Researcher: The target is mitochondrial amidoxime reducing component 2 from Sauria: MGFVKIAYPDCSPVMIISEASLEDLNTRLEKKVKIQNFRPNILVTGCSAFEEDSWDEICIGSVEMKGTVGCPRCILTTIDPETGIMDRKEPLETLKSYRLCDLSEQYLYKSSPLFGWYFEDTFFTLTGW

The starting antibody Fv, numbered sequentially along each chain, is: VH: DVQLQESGPGLVKPSQSLSLTCTVTGYSINPRYSRNWIRQFPGNKLEWMGYIKYRRPPVYNPSLKSRISITRDTSKNQFFLQLNSVTTEDTATYYCAIYGFTLEYWGQGTLVTVSA VL: DIVLTQSPTIMSVSPGEKVTLTCSASSSLDGYPIYWYQQKPGSSPKVWIYSTSYLASGVPARFSGSGSGTSYSLTISSMEAEDAASYFCLQSKDQTITFGGGTKLELK

This is the structural model for those sequences.
């Protein structure tokens, strides 16, 4: 499994997306999107699509981290990161077709789809920060 | 293929406890997906009983809260229902189910009759 | 607790007719979505429409869902024999998950 850092993860929480998850999303889109639409802290390679949803305890370098919650997505993900133009529909509508949270989480997320997963530094969690 | 199978006694006497096991076979399902118990009464009414999530306390239907316990054994890919102090009104088909995103996995259901 | 009311309890529809099944909530769901389940005799329920309007995998395009506030519906644009089943709505606004009483849809 490989890691590509997009932003410095010296503060919790850290949002991770796998390359496979982005590739899977792009198979469903007419106009493909870039990882920058989602602004993750870390891009992970070498795993299956959406595997990061299930990760619990992981290590990134010397930092031990614990998976917490999915990242809810809104209309801002439809902004092209290079042009600043907002599509207002995609990739958000496609995400809503297969990434809405289950019944046990509806009270938190309503109809927002989840794409990417948040992780916390184990030290930060233990100290209550 | 993933399969869920309910197992346990089909007949329970009033005032006793109903205990069911849901066994998941095939491929592993994401352990973070909620593990649920649902029952269906004669006359087809459905009632959600509760769920348990990974490393979280279970959540129960308030109408059952005083009599219900849901637990899981992750190493055996199983989760369990216990319903105490049953009456004939607890006669139903009991389903186990796993919910995750747009995916739902349901057992075939098991009839439990509460009768003297 | 929020009560979901589905009426009528039984609906008979001819092939090719438009079907509208309704689900009424006792109080507003405040933008929280509902789900629809289909159940055929001898089988467990299957999610049919999730999050008010999104079709589950394999559900024919003749189905649609809509609604807000206290009023929600499942629509079949043209009834087919395989659509005969019981349909249940469900909500989970406050972690309390409740089902509607169901409508049995029959082919006339």
């Amino acid at each position: 499994m490989g890691f590509v850092k997009i932003a410095y993860p010296d503060c919790s929480p850290v949002m991770i997306i796998s390359e496979a998850s982005l590739e899977d999303l792009n198979t469903r889109l007419e106009k493909k999107v870039k990882i920058q639409n989602f602004r993750p802290n870390i891009l992970v390679t070498g795993c299956s699509a959406f595997e990061e949803d299930s990760w619990d305890e992981i290590c990134i370098g010397s930092v031990e981290m614990k998976g917490t919650v999915g990242c809810p997505r809104c209309i801002l993900t439809t902004i092209d990161p290079e042009t600043g133009i907002m599509d207002r529909k995609e990739p958000l509508e496609t995400l809503k077709s297969y990434r809405l949270c289950d019944l046990s989480e509806q009270y938190l997320y309503k109809s927002s789809p989840l794409f990417g997963w948040y992780f916390e530094d184990t030290f930060f969690t233990l100290t209550g920060w | 293929d993933v399969q869920l199978q309910e197992s346990g006694p089909g007949l329970v006497k009033p005032s006793q406890s109903l205990s069911l096991t849901c066994t998941v076979t095939g491929y592993s399902i994401n352990p973070r997906y909620s593990r649920n118990w649902i029952r269906q009464f004669p006359g087809n009414k459905l009632e959600w009983m509760g769920y348990i999530k990974y490393r979280r306390p279970p959540v129960y239907n308030p109408s059952l809260k005083s009599r219900i316990s849901i637990t899981r054994d992750t190493s055996k890919n199983q989760f369990f229902l216990q319903l105490n102090s049953v009456t004939t009104e607890d006669t139903a088909t009991y389903y186990c189910a796993i919910y995750g995103f747009t995916l739902e996995y349901w057992g075939q259901g098991t009839l439990v009759t509460v009768s003297a | 607790d929020i009560v979901l009311t589905q009426s009528p309890t039984i609906m008979s529809v001819s092939p090719g007719e438009k079907v509208t099944l309704t689900c009424s909530a006792s109080s507003s769901l405040d933008g929280y979505p509902i789900y629809w389940y289909q159940q055929k005799p001898g089988s467990s329920p299957k999610v049919w429409i999730y999050s008010t309007s999104y079709l589950a995998s394999g559900v024919p395009a003749r189905f649609s869902g809509s609604g807000s506030g206290t009023s929600y519906s499942l629509t079949i644009s043209s009834m087919e024999a395989e659509d005969a089943a019981s349909y249940f709505c469900l909500q989970s606004k406050d972690q309390t998950i409740t089902f509607g009483g169901g409508t049995k849809l029959e082919l006339k």

Modeller: All structures and outcomes here are unverified predictions from a structural model, not measurements.

Researcher: Heavy-chain R32 in CDR-H1 forms a salt bridge with target D56, hydrogen-bonds to the backbone of W55 and G67, and rests on W117. Light-chain Y32 in CDR-L1 lies against target Q106, Y107 and K110 and hydrogen-bonds to the Y107 backbone. Could heavy-chain R32F + light-chain Y32K give a tighter hold?

Modeller: No, the predicted hold is far looser, with no reliable binding pose. Phenylalanine cannot supply arginine's polar bonds, and lysine puts a positive charge near target K110. Either mutation could be responsible.

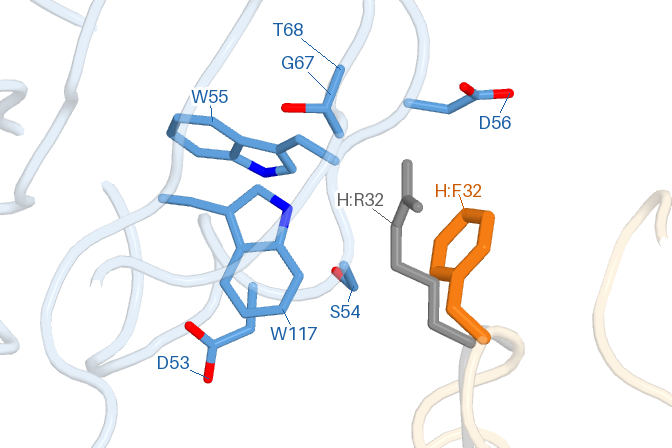
Heavy-chain R32F overlaid on the reference pose near target W55, D56, G67 and W117, with the old side chain gray, the new one orange and the target blue. These views use one predicted model apiece and draw its polar contacts as dashes; only those that persist from model to model count as bonds in the text.

Researcher: Light-chain Y35 packs against target L103 and Q106 and hydrogen-bonds to Q106. Is Y35S tolerated without loss of affinity?

Modeller: No, predicted affinity falls sharply, and the complex has no convincing arrangement. Serine keeps a hydroxyl but probably lacks the reach and bulk to cover those residues. The starting design remains the reference.

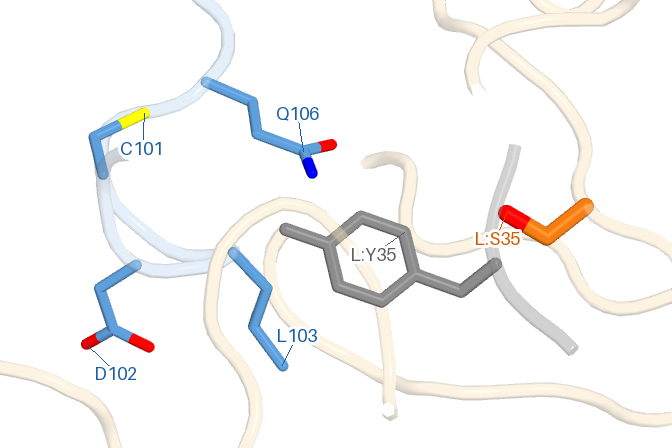
Light-chain Y35S near target L103 and Q106.

Researcher: In CDR-H2, heavy-chain K53 packs and hydrogen-bonds with target S104 and pairs with E105. Heavy-chain Y54 packs and hydrogen-bonds with target D56. How would K53R+Y54H change the interaction?

Modeller: It is predicted to strengthen it, so this variant becomes the reference. The arginine rests on target S104 and bonds to its backbone, though the E105 salt bridge is absent here. The histidine keeps a hydrogen bond to target D56. Both suit acidic surroundings, but the contacts don't clearly explain the gain, and neither mutation can be credited alone.

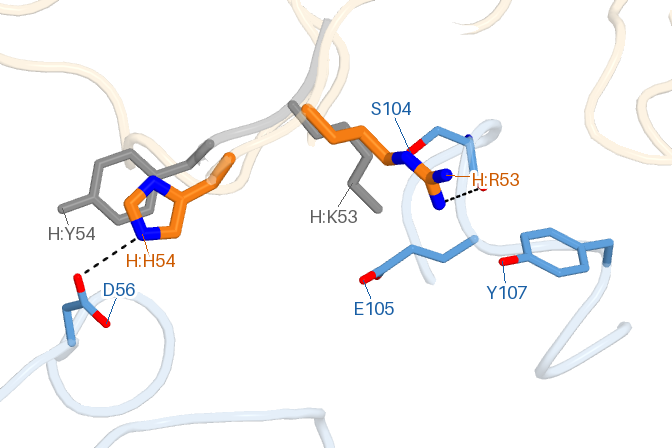
Heavy-chain K53R+Y54H with target D56, S104 and E105.

Researcher: Heavy-chain G100 in CDR-H3 only grazes target D102. Could G100N tighten the hold?

Modeller: No, the modelled hold is much looser. The asparagine finds no steady partner, and heavy-chain R32 loses its salt bridge to target D56 and its contacts with G67. Glycine may permit a loop shape that a side chain disturbs.

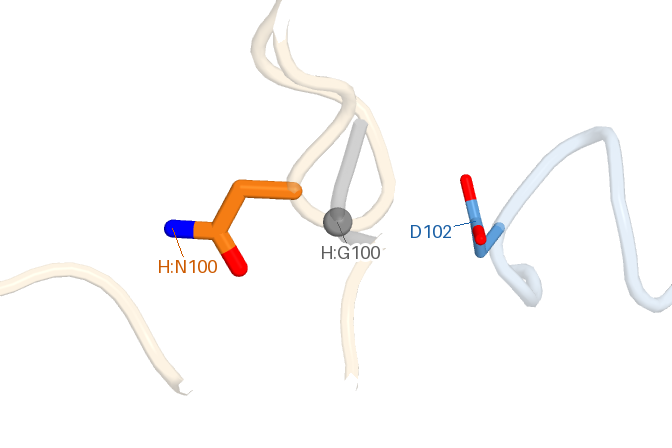
Heavy-chain G100N near target D102.

Researcher: Next door, heavy-chain Y99 lies against target L103. Is Y99N tolerated?

Modeller: Yes, with predicted affinity about unchanged. Asparagine still touches target L103, so the ring seems dispensable, although heavy-chain H54 loses its bond to target D56. The reference keeps tyrosine.

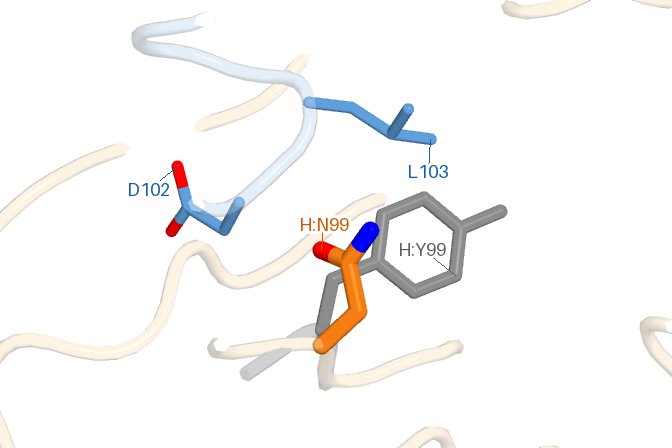
Heavy-chain Y99N with target D102 and L103.

Researcher: Light-chain Y50, a framework residue, contacts target S97 and L100 and hydrogen-bonds to the S97 backbone. What would Y50R do to the interaction?

Modeller: It would strengthen it, by the prediction, and Y50R joins the reference. The arginine only brushes target L100, and light-chain I97 loses contact with target L103, so the contacts leave this improvement unexplained.

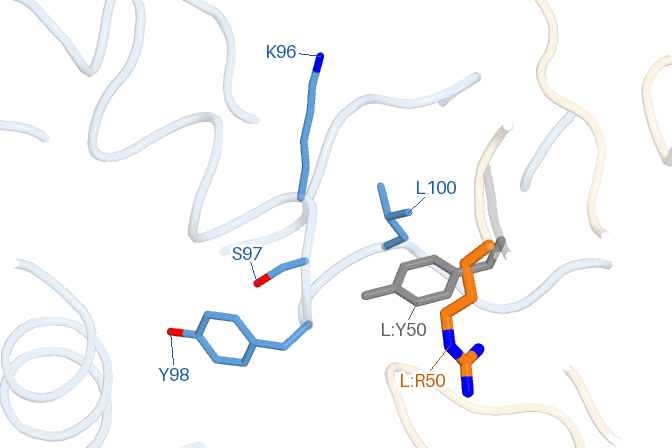
Light-chain Y50R near target S97 and L100.

Researcher: Light-chain P33 in CDR-L1 sits against target Q106 and K110. Could P33R give a firmer grip?

Modeller: No, the computed grip stays similar, and the reference is unchanged. Arginine reaches target L100, Q106 and S111 and bonds to the backbone of C101 and K110. However, heavy-chain S34 loses a hydrogen bond to target D102, and light-chain D30 loses one to K110. Gains and losses may cancel.

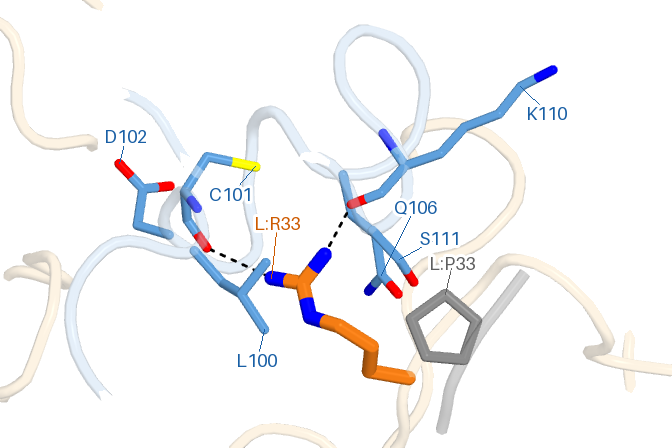
Light-chain P33R among target L100, C101, Q106, K110 and S111.

Researcher: Heavy-chain S34 in CDR-H1 hydrogen-bonds to target D102 through both side chain and backbone. Does affinity survive S34T?

Modeller: Some predicted affinity is lost. Threonine packs and hydrogen-bonds with target S104 instead of D102, while heavy-chain R53 stops packing there. The extra methyl group probably spoils a close fit to the aspartate.

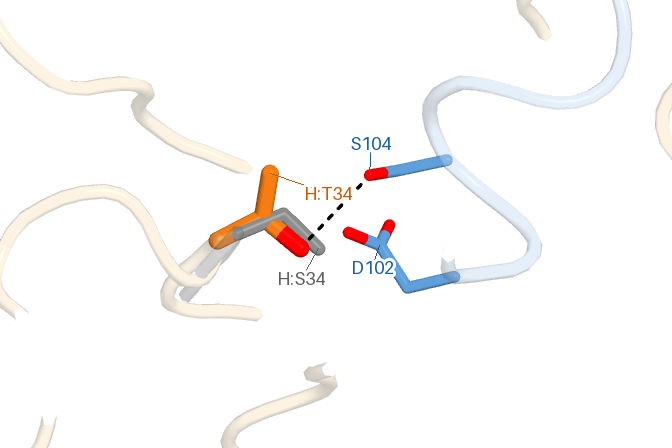
Heavy-chain S34T with target D102 and S104.

Researcher: How would heavy-chain S34F, replacing that same partner of target D102, change the interaction?

Modeller: It is expected to weaken it greatly, and no dependable pose emerges. Phenylalanine has no hydroxyl for the aspartate and is probably too large for the space.

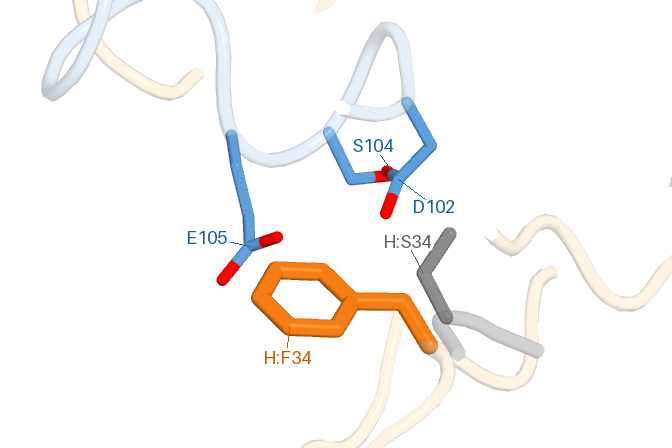
Heavy-chain S34F near target D102, S104 and E105.

Researcher: Heavy-chain F101 in CDR-H3 packs against target D53, R99, L100, C101 and L114. Could F101I tighten the hold?

Modeller: Yes, the predicted hold is tighter, making this the new reference. Isoleucine nestles against target R99, L114 and W117, and neighbouring heavy-chain T102 gains hydrogen bonds to the backbone of target Y98, R99 and L100. A smaller hydrophobic side chain may let the loop settle closer, outweighing light-chain Y35's lost contacts with target Q106.

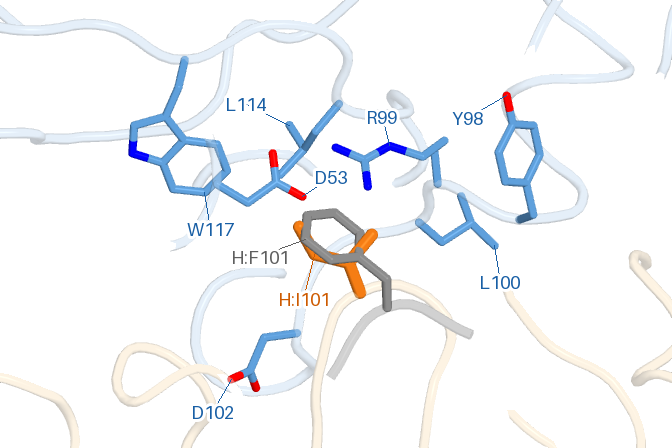
Heavy-chain F101I among target Y98, R99, L100, L114 and W117.

Researcher: Heavy-chain S34 still bonds to target D102, and heavy-chain E104 in CDR-H3 skims target L103. Is S34R+E104K tolerated?

Modeller: No, computed affinity drops steeply, and the binder's placement becomes uncertain. Positive charge might seem right for target D102, but arginine is probably too big at a position where even threonine costs something. The effect of E104K cannot be separated.

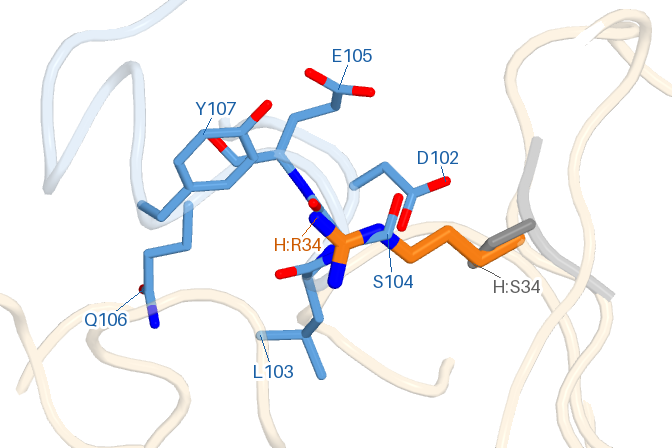
Heavy-chain S34R overlaid on the reference pose near target D102, L103 and S104.

Researcher: Light-chain Y35 now packs only against target L103. How would Y35T affect the interaction?

Modeller: The prediction is a much weaker interaction with no settled pose. Since the bond to target Q106 is already absent in the reference, the ring's bulk is probably what both threonine and serine fail to replace.

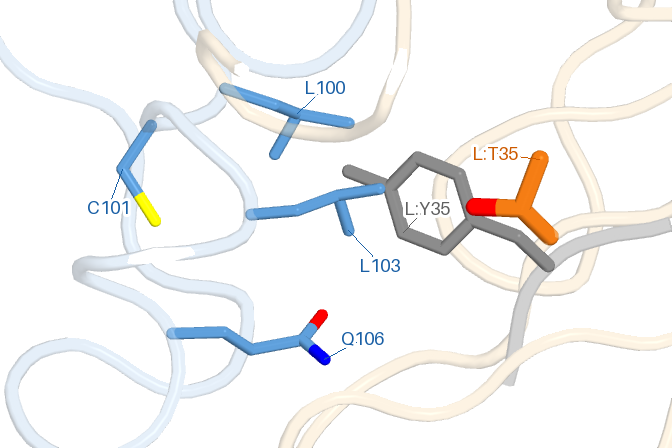
Light-chain Y35T overlaid on the reference pose near target L103 and Q106.

Researcher: Light-chain S92 in CDR-L3 hydrogen-bonds to target Q106 and the L103 backbone. Could S92A improve the hold?

Modeller: No, the modelled hold stays similar. Alanine gives up both bonds and simply rests on target Q106, suggesting that they add little overall. The reference keeps serine.

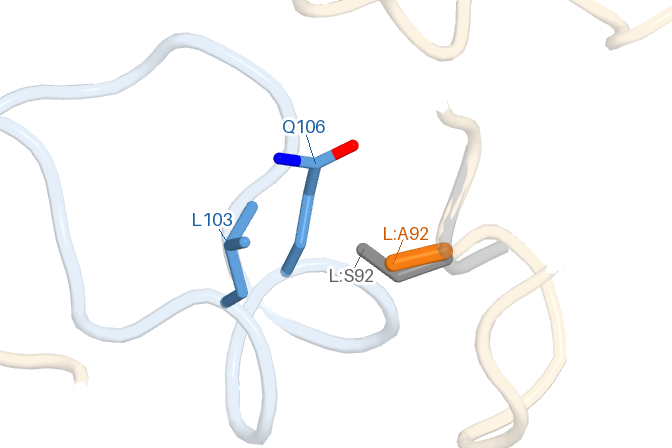
Light-chain S92A with target L103 and Q106.

Researcher: With heavy-chain I101 in place and heavy-chain S34 bonded to target D102, is S34F tolerated?

Modeller: No, the predicted loss is again large, without a credible pose. The change in CDR-H3 apparently makes no room for a ring here.

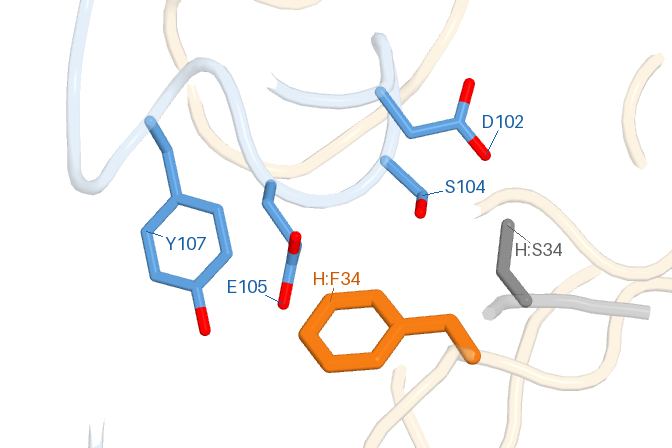
Heavy-chain S34F near target D102, S104, E105 and Y107.

Researcher: Heavy-chain Y51 in CDR-H2 leans on target S104. How would Y51F change the interaction?

Modeller: It likely wouldn't change the predicted strength, so the reference stands. Phenylalanine makes the same contact, which suggests the hydroxyl is optional. Heavy-chain T102 and light-chain Q95 lose some hydrogen bonds to the target at no evident cost.

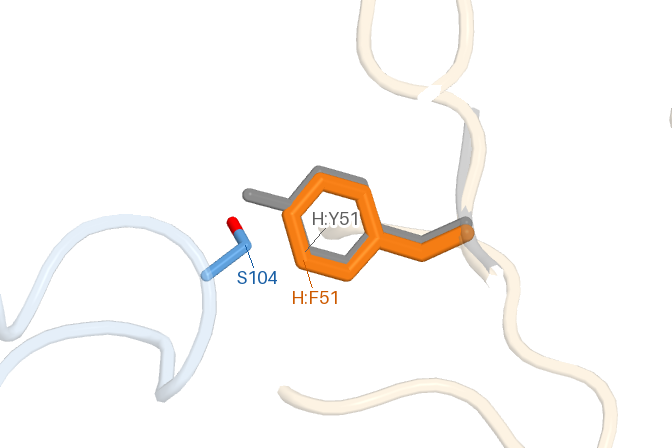
Heavy-chain Y51F beside target S104.

Researcher: Light-chain G31 in CDR-L1 lightly touches target K110, while light-chain Y35 covers target L103. Could G31S+Y35T give a tighter hold?

Modeller: No, the expected hold is far looser, and no pose can be trusted. Y35T does this on its own, so G31S offers no rescue, and its individual effect is unknown.

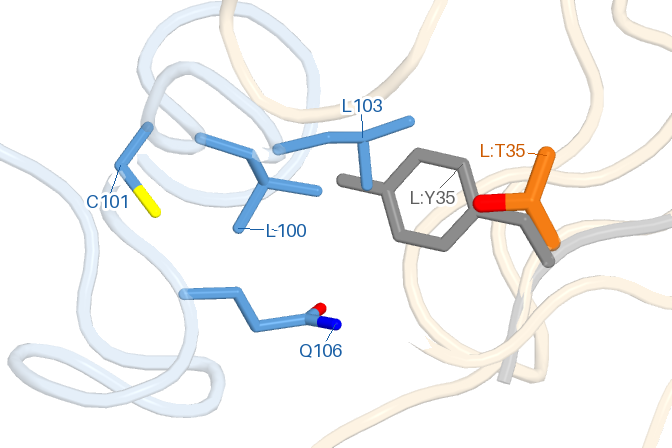
Light-chain Y35T overlaid on the reference pose near target L100, L103 and Q106.

Researcher: Is heavy-chain S34L tolerated in place of the serine that bonds to target D102?

Modeller: No, predicted affinity is far lower. Leucine presses against target D102 and S104 without the hydrogen bonds. Heavy-chain R53 loses its contacts with target S104, and heavy-chain T102 its bond to Y98. Light-chain Y35 regains target Q106, but that seems too little to offset a greasy side chain crowding an aspartate.

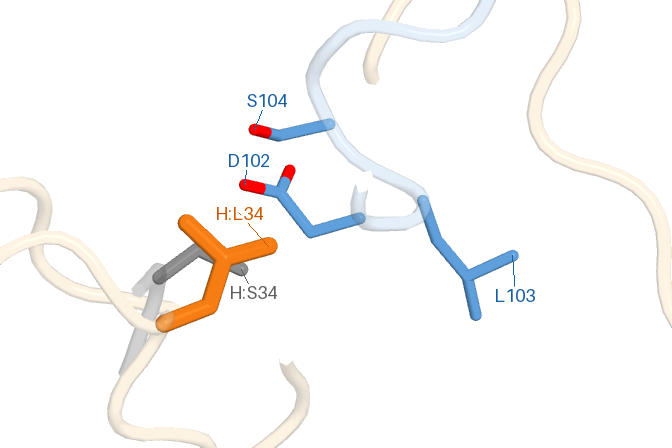
Heavy-chain S34L with target D102, L103 and S104.

Researcher: Which design comes out best overall?

Modeller: The one carrying heavy-chain K53R+Y54H+F101I and light-chain Y50R. It is predicted to bind far better than the start, with a confidently modelled interface. Its sequence is: VH: DVQLQESGPGLVKPSQSLSLTCTVTGYSINPRYSRNWIRQFPGNKLEWMGYIRHRRPPVYNPSLKSRISITRDTSKNQFFLQLNSVTTEDTATYYCAIYGITLEYWGQGTLVTVSA VL: DIVLTQSPTIMSVSPGEKVTLTCSASSSLDGYPIYWYQQKPGSSPKVWIRSTSYLASGVPARFSGSGSGTSYSLTISSMEAEDAASYFCLQSKDQTITFGGGTKLELK

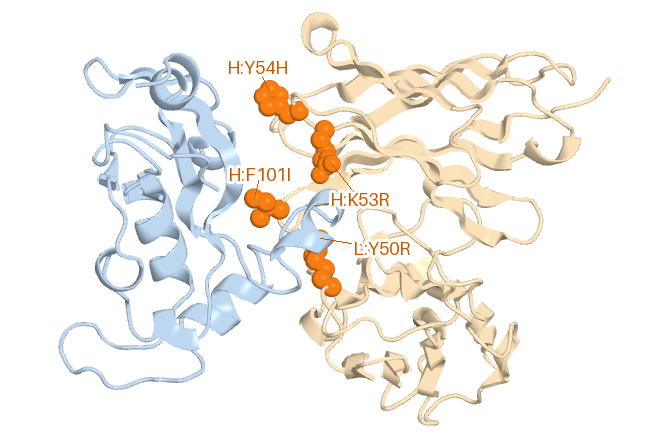
The final complex, with the target pale blue, the binder pale orange and the mutated side chains as orange spheres.

Researcher: What does this target want from a binder?

Modeller: The predictions favor basic and polar side chains facing its acidic residues. In the final model, heavy-chain R32, H54 and R55 meet target D56, and heavy-chain R53 and R56 pair with target E105. Target D102 is best served by the small serine at heavy-chain 34.

In CDR-H3, they favor glycine at heavy-chain 100 and the compact, hydrophobic isoleucine at 101 against target L114 and W117, with heavy-chain T102 bonding to the target backbone. On the light chain, they favor the Y35 ring over target L103 and, for unclear reasons, arginine at 50. Heavy-chain 51 and 99 and light-chain 33 and 92 each accept the one mutation tried.

They argue against enlarging heavy-chain S34 or G100, shrinking light-chain Y35, or replacing heavy-chain R32 and light-chain Y32 together. Extra contacts alone do not reliably improve predicted binding, especially when established ones are lost elsewhere.